Client: The target is nucleoside diphosphate kinase from the Cyanobacteriota/Melainabacteria group. Its site sets acidic helix residues beside strands that mix basic and hydrophobic side chains. How does an antibody Fv satisfy all three chemistries?

Target sequence: MPEKTFFLIKPDGVARRLEEEIFDRVEKGGLKIVLRKKTVLTLEQAGNLYKPHFGKEFYPGLIEFITSGPVIACVVEGEQAVYYLRNLMGDTDPLKAKPGTIRGDLREDEVINNHGSIKNLVHGSDSPDSAEREIAIFFKEINL

Starting Fv: VH: QITLKESGPTLVKPTQTLTLTCTVSGFSRSYYGYHWIRQPPGKALEWLGVIFYGGIKHYNAAFMSRLTITKDNSKNQVVLTMNNMDPVDTATYYCARDGFSDDALAYWGQGTLVTVSS VL: DIQMTQSPSSLSASVGDRVTITCKASQDIYGFVAWYQQKPGKAPKLLIYDASERFTGVPDRFSGSGYGTDFTFTISSLQPEDIATYFCQQTLDLPWTFGQGTKLEIK

Structure prediction before any mutation:
């Protein structure tokens, strides 16, 4: 079974209508989007997603931003999908993200949102354990 | 330009298995879902199921015991198989592809009427 | 499953009239509603997605609104070619479900 990871297009990516461009970049990078769901995160889902950041100064801004509009939640698969997807995404800070990455190529001039957090378009799981946990938040009925 | 066309038998006897093929031509991406929907005469649309790129499928629970959807990427075909047909299954059967932005059913085949009768 | 309750079931109006059709979802579906037009003997056509976005090529007289559980589809000035049945659909959760339809006729 190819490795699976969680991928999410954040409200800034959806509001700018970047979904198809982002999906195309993931697929051209040799990964496959095998499930997708457009939704608005509940506070519970956002809290579960960002649980590792609970208590940090920037945490309230993350929660406010990620719940502020529609997102696309995805399952992505491929060889070493967790690590290769994050390489395709680029640095968490879009101003440091390299050309050829999602964040580097598609960043806005102003990278701080109205909630004081970074507009960096996408989320990808940082480890296989995080991928399993994050997939379960949004796709409970699917044993991947 | 995307086109979808349903083909298969238009008359099936009760208890027989229905097989319908949707032939897809034109632009496609591996992340699009391909859906089957039916409409009994004079009634509402019923969503049957979807198949995605990796062969991951979702079926409407009401039909899942007798429903199979498969995809042959080399032939650009999506195949519906429905076992144990009954006269209540008489309907127009559509295949459709969802859209890139919100999973709405953006492109539909013309549909094929399947009559289940002795 | 999310139930979509559409009203009215049928409607008769004159050319030039403003026509309004409503859908109610059995739970919060945010803005995840699509609207379709179906003429006799034809496949449905997508008109509106995400509650209010017109699909490509759809005339300006067709619009949608709503958020949460209550949704409205409007034809601002009815044309003779708009005779059809109209369906709403929720696109939040599988199985996708449709309203029972509104049959629109011209007086």
């Amino acid at each position: 079974m190819p490795e699976k990871t969680f991928f999410l297009i954040k409200p800034d990516g959806v509001a700018r209508r970047l979904e198809e461009e982002i999906f195309d970049r993931v697929e051209k990078g040799g990964l496959k989007i095998v499930l997708r769901k457009k939704t608005v995160l509940t506070l519970e889902q956002a809290g579960n997603l960002y649980k590792p950041h609970f208590g940090k100064e920037f945490y309230p801004g993350l929660i406010e931003f990620i719940t502020s509009g529609p997102v696309i939640a995805c399952v992505v698969e491929g060889e070493q999908a967790v690590y290769y997807l994050r390489n395709l995404m680029g640095d968490t800070d879009p101003l440091k993200a390299k050309p050829g990455t999602i964040r580097g190529d598609l960043r806005e001039d102003e990278v701080i949102n109205n909630h004081g957090s970074i507009k960096n378009l996408v989320h990808g799981s940082d480890s296989p354990d995080s991928a399993e946990r994050e997939i379960a938040i949004f796709f409970k009925e699917i044993n991947l | 330009q995307i086109t979808l066309k349903e083909s298969g038998p238009t008359l099936v006897k009760p208890t027989q298995t229905l097989t319908l093929t949707c032939t897809v031509s034109g632009f496609s991406r591996s992340y699009y879902g391909y859906h089957w929907i039916r409409q009994p005469p004079g009634k509402a649309l019923e969503w049957l199921g979807v198949i995605f790129y990796g062969g991951i499928k979702h079926y409407n629970a009401a039909f899942m015991s007798r429903l199979t959807i498969t995809k042959d990427n080399s032939k650009n075909q999506v195949v519906l198989t429905m076992n144990n047909m009954d006269p209540v299954d008489t309907a127009t059967y559509y295949c459709a592809r969802d859209g890139f932005s919100d999973d709405a059913l953006a492109y539909w085949g013309q549909g094929t009427l399947v009559t289940v009768s002795s | 499953d999310i139930q979509m309750t559409q009203s009215p079931s049928s409607l008769s109006a004159s050319v030039g009239d403003r026509v309004t059709i409503t859908c109610k979802a059995s739970q919060d579906i945010y803005g995840f509603v699509a609207w379709y037009q179906q003429k006799p003997g034809k496949a449905p056509k997508l008109l509106i997605y995400d509650a209010s976005e017109r699909f490509t090529g759809v005339p300006d007289r067709f619009s949608g609104s709503g958020y949460g559980t209550d949704f409205t589809f409007t034809i601002s000035s009815l044309q003779p070619e708009d005779i059809a049945t109209y369906f709403c659909q929720q696109t939040l959760d599988l199985p996708w479900t449709f309203g029972q339809g509104t049959k629109l006729e011209i007086k």

Consultant: Every structure and binding outcome here is a computational prediction, not a measurement. H: and L: mark the binder's heavy and light chains, and unprefixed residues belong to the target. Numbering runs sequentially along each chain. Each step is compared with the working design, the best so far.

Client: What does H:Asp102Glu do in CDR-H3?

Consultant: Predicted affinity is about the same, so aspartate stays. Neither acid makes a lasting target contact here, and the extra reach apparently adds nothing.

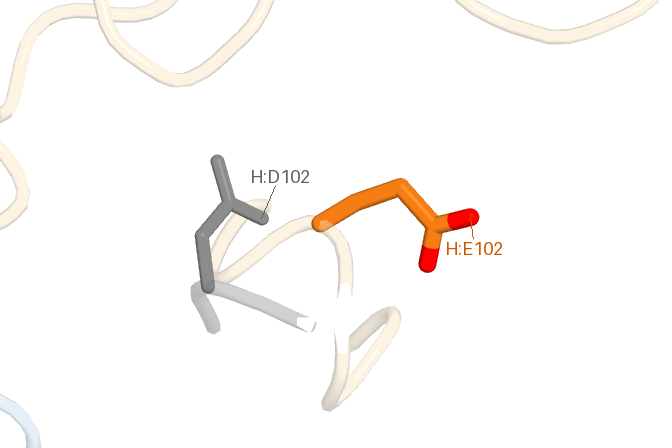
H:Asp102Glu, with the old side chain gray and the new one orange; target residues, blue in close-ups, are too distant to appear. In every panel, a dashed line is a polar contact in that particular model; the text goes by what most predictions agree on, which may be fewer bonds.

Client: And H:Phe52Tyr in CDR-H2 with L:Trp96Leu in CDR-L3?

Consultant: Predicted affinity rises sharply, and both substitutions enter the working design. Either ring at H:52 rests against Leu35, while neither residue at L:96 steadily contacts the target. Elsewhere, H:Asp102 gains a backbone hydrogen bond to Arg36 and packing against Lys38, as H:Ser101 loses its backbone bond to Lys38. CDR-H3 may be settling differently, but neither substitution can take the credit alone.

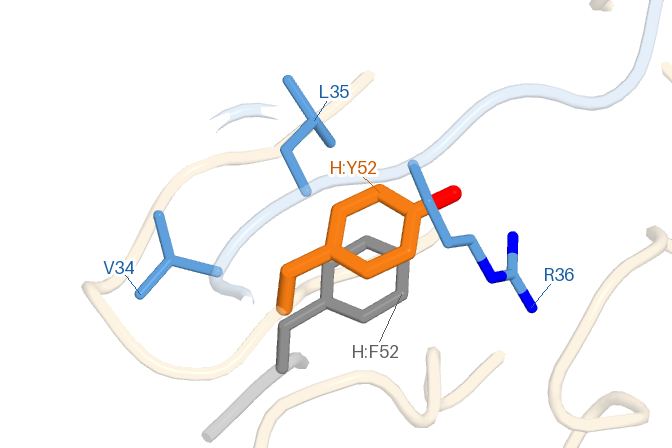
H:Phe52Tyr beside target Val34, Leu35 and Arg36.

Client: How about H:Tyr31Pro in CDR-H1 with H:Phe100Tyr in CDR-H3?

Consultant: The pair badly underperforms in silico and is dropped. H:Tyr31 lies against Phe23, Glu27 and Ile33, hydrogen-bonds to Asp24, and makes backbone bonds with Ile33 and Arg36. H:Phe100 touches Glu19 and Glu20. The variant cannot be placed reliably, so its contacts are unknown. Proline lacks both the aromatic ring and a backbone NH, making it the likelier cause, though this step cannot separate the two.

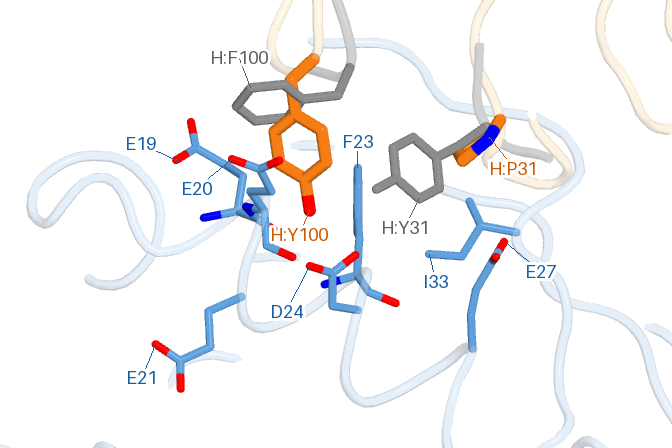
H:Tyr31Pro and H:Phe100Tyr with target Glu19, Glu20, Phe23, Asp24, Glu27 and Ile33.

Client: What happens with L:Phe32Val and L:Asp50Ser?

Consultant: Predicted affinity falls steeply, and neither is kept. In CDR-L1, L:Phe32 covers Lys38, Thr39, Val40 and Pro70. In CDR-L2, L:Asp50 forms salt bridges with Arg17 and Lys38. No dependable binding geometry emerges for the variant. Losing the broad ring, the negative charge or both could be responsible.

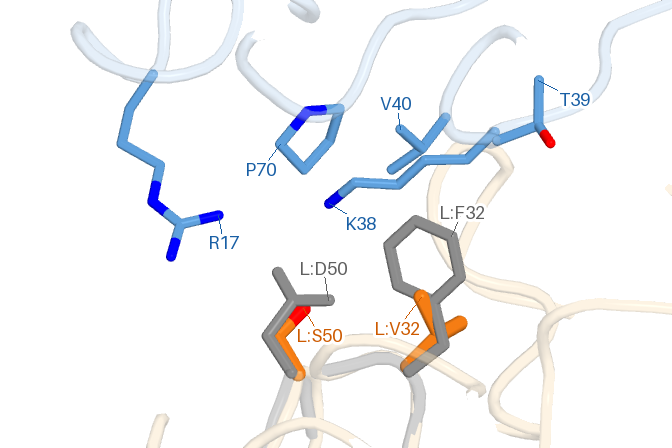
L:Phe32Val and L:Asp50Ser with target Arg17, Lys38, Thr39, Val40 and Pro70.

Client: What about L:Leu92Gln in CDR-L3?

Consultant: It roughly ties in silico, so leucine remains. Leucine only grazes Lys38 and Thr39, and glutamine holds no stable contact, which suggests a peripheral position. H:Arg29 picks up packing against Glu27 without evident benefit.

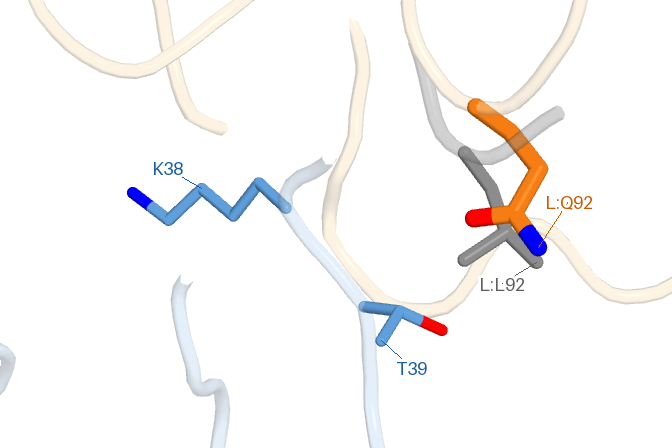
L:Leu92Gln near target Lys38 and Thr39.

Client: How does H:Ser30Glu fare in CDR-H1?

Consultant: It underperforms in silico by a wide margin and is set aside. Serine sits against Lys32 and hydrogen-bonds to Glu27 and the backbone of Ile33. The variant's placement is uncertain, but glutamate is probably too long for that niche, and repulsion from Glu27 may add to the cost.

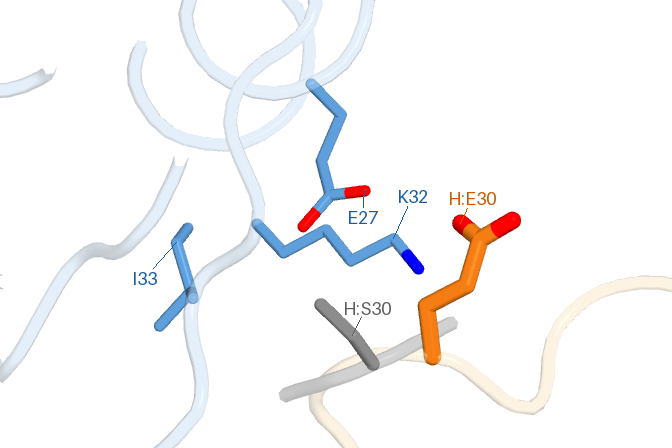
H:Ser30Glu with target Glu27, Lys32 and Ile33.

Client: And H:Tyr52Phe together with L:Leu92Tyr?

Consultant: Predicted affinity hardly moves, and the working design stands. Phenylalanine keeps the Leu35 contact, L:Tyr92 just brushes Lys37, Thr39 and Val40, and H:Gly99 loses a backbone bond to Arg36. The hydroxyl at H:52 looks dispensable. That hints that L:Trp96Leu matters in the earlier pair, although the accompanying substitution here prevents a clean test.

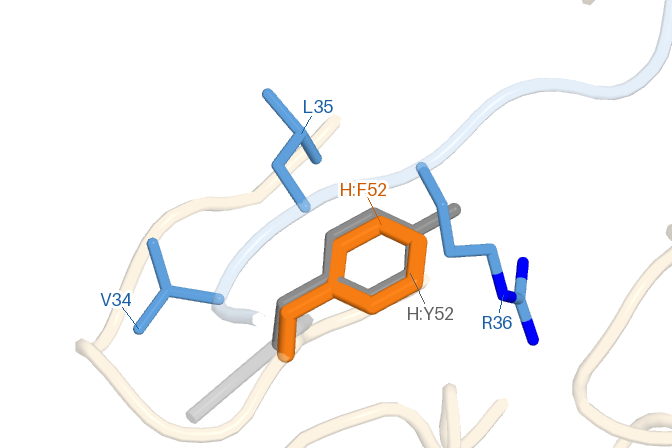
H:Tyr52Phe beside target Val34, Leu35 and Arg36.

Client: What comes of H:Phe100Gly?

Consultant: Predicted affinity rises, and glycine is carried forward. The ring's packing against Glu19 and Glu20 gives way to a backbone hydrogen bond with Arg36, while H:Gly99 and H:Asp102 lose theirs to that arginine. Plausibly, a hydrophobic ring suits those acids poorly, and glycine's flexibility lets the loop meet Arg36 with less strain.

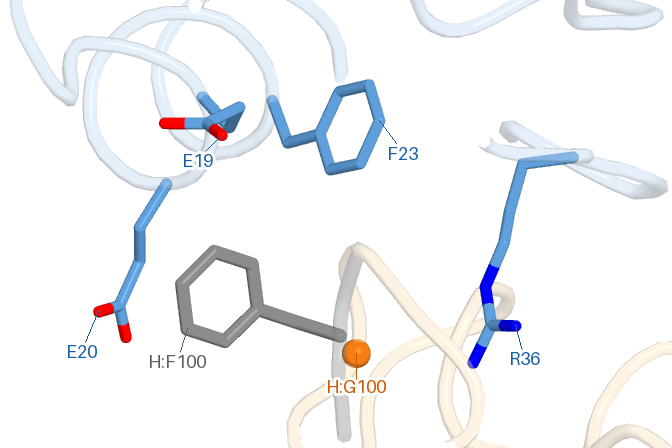
H:Phe100Gly with target Glu19, Glu20, Phe23 and Arg36.

Client: In the same loop, what does H:Asp98Arg do?

Consultant: It brings a large fall in predicted affinity, so aspartate stays. H:Asp98 forms a salt bridge with Arg36, and the variant has no trustworthy modelled position. Reversing the charge would remove that bridge and probably set two positive groups face to face.

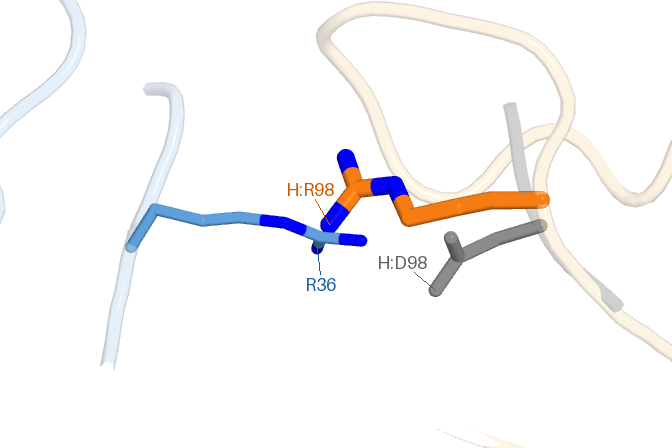
H:Asp98Arg and target Arg36.

Client: What about H:Ser30Leu?

Consultant: Predicted affinity falls heavily, and serine is retained. Leucine has no hydroxyl for the bonds to Glu27 and the Ile33 backbone, and the complex is not modelled with confidence. Since a neutral replacement also fares poorly, size and hydrogen bonding seem a better explanation at H:30 than charge alone.

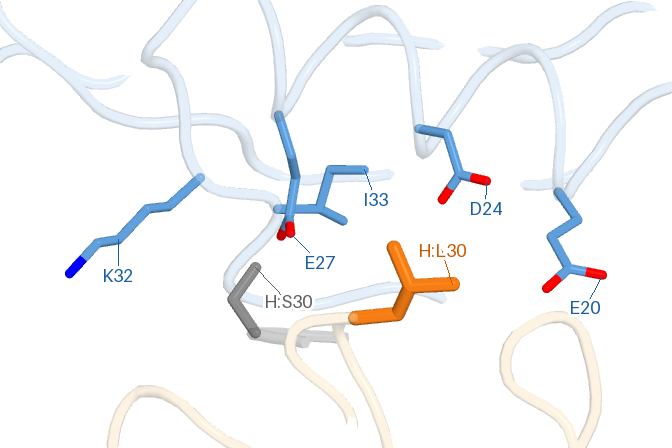
H:Ser30Leu with target Asp24, Glu27, Lys32 and Ile33.

Client: How does L:Asp50Tyr compare?

Consultant: It strongly underperforms in silico and is discarded. Tyrosine reaches Pro70 but gives up the salt bridges to Arg17 and Lys38. Added packing apparently cannot replace an acid between those basic residues.

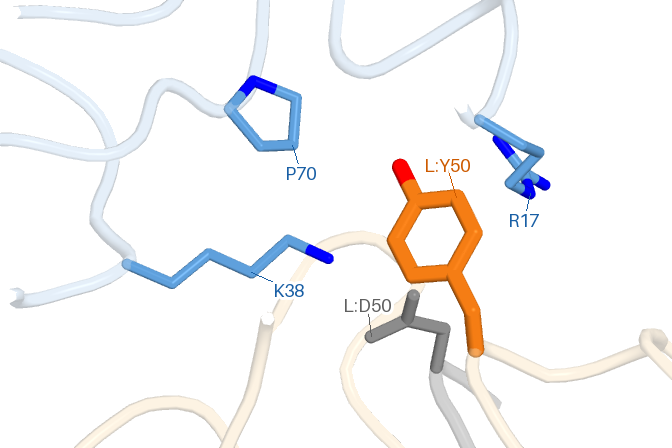
L:Asp50Tyr with target Arg17, Lys38 and Pro70.

Client: And H:Ser30Ile combined with H:Asp102Gln?

Consultant: Predicted affinity falls far below that of the working design, so neither is adopted. Isoleucine removes the hydroxyl serving Glu27 and Ile33, and glutamine removes the charge of H:Asp102, which by now forms a salt bridge with Lys38. The new contacts cannot be read reliably. The other H:30 variants suggest that isoleucine could suffice, but glutamine may contribute.

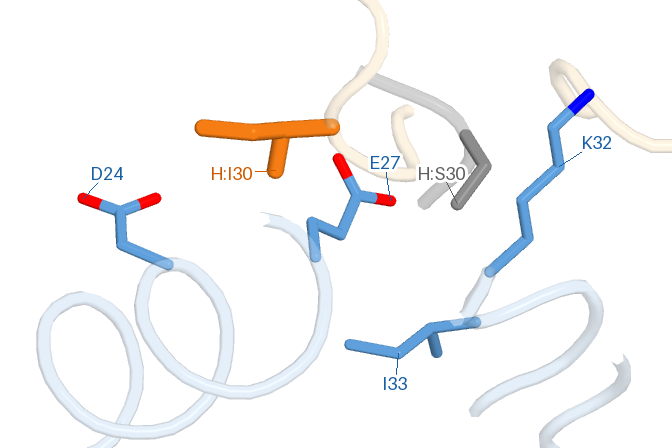
H:Ser30Ile with target Asp24, Glu27, Lys32 and Ile33.

Client: What does H:Gly33Ala do in CDR-H1?

Consultant: It outperforms the working design in silico and is kept. Both residues make only glancing contact with Arg36, while H:Tyr53 gains packing against Val34. The methyl group may steady the neighbouring loops, but its own contacts do not explain the gain.

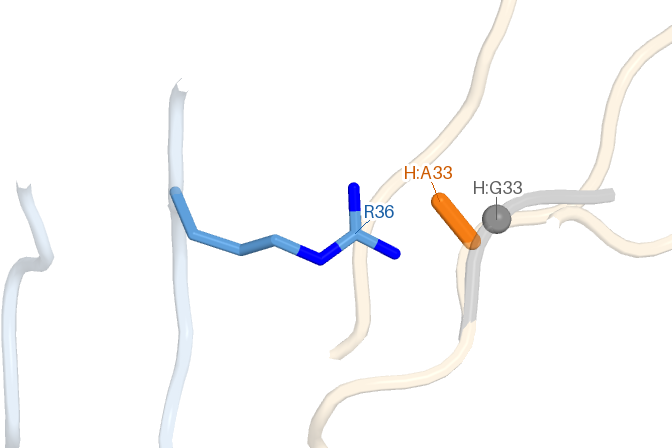
H:Gly33Ala near target Arg36.

Client: How about H:Tyr52His with H:His58Gly in CDR-H2?

Consultant: Predicted affinity stays about level, and neither is taken up. Histidine still lies against Leu35, and neither residue at H:58 holds a target contact. A salt bridge appears between L:Asp93 and Lys37 with no clear net advantage.

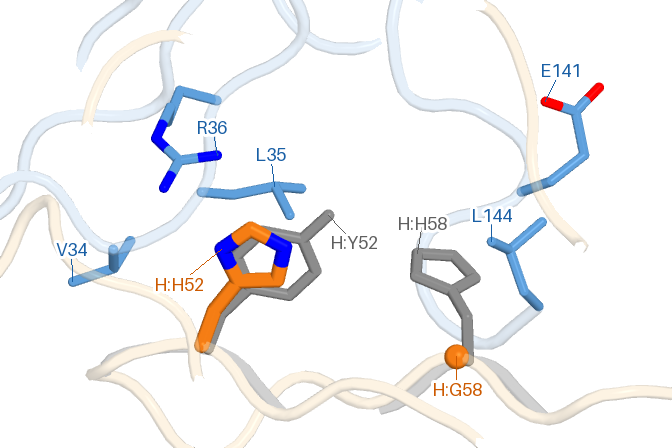
H:Tyr52His and H:His58Gly with target Val34, Leu35, Arg36, Glu141 and Leu144.

Client: Which design ranks highest overall?

Consultant: The one carrying H:Gly33Ala, H:Phe52Tyr, H:Phe100Gly and L:Trp96Leu. It far outperforms the start in silico, and its interface is confidently predicted.

Its sequence: VH: QITLKESGPTLVKPTQTLTLTCTVSGFSRSYYAYHWIRQPPGKALEWLGVIYYGGIKHYNAAFMSRLTITKDNSKNQVVLTMNNMDPVDTATYYCARDGGSDDALAYWGQGTLVTVSS VL: DIQMTQSPSSLSASVGDRVTITCKASQDIYGFVAWYQQKPGKAPKLLIYDASERFTGVPDRFSGSGYGTDFTFTISSLQPEDIATYFCQQTLDLPLTFGQGTKLEIK

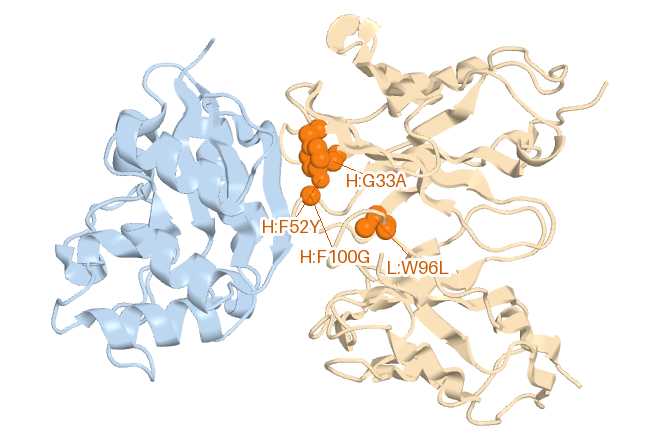
The whole complex, with the target pale blue, the binder pale orange and side chains differing from the start as orange spheres.

Client: So what does this target want from a binder?

Consultant: The predictions favor matched charges: H:Asp98 and H:Asp103 at Arg36, L:Asp50 between Arg17 and Lys38, L:Glu53 at Arg17, and H:Arg29 facing Asp24 and Glu27. Aromatic rings supply much of the packing, with H:Tyr31 against Phe23 and Ile33, H:Tyr53 against Lys32 and Val34, and L:Tyr30 and L:Phe32 around Val40. Leu35 meets H:Ile56 and a ring at H:52, where tyrosine, phenylalanine and histidine all seem acceptable. Several of these roles rest on modelled contacts alone.

The predictions also favor small residues in the heavy-chain loops, namely serine at H:30, alanine at H:33 and glycine at H:100, while L:92 appears permissive. They argue against bulk at H:30, against replacing the acids at H:98 and L:50 and, less certainly because those substitutions come in pairs, against removing the aromatic rings at H:31 and L:32.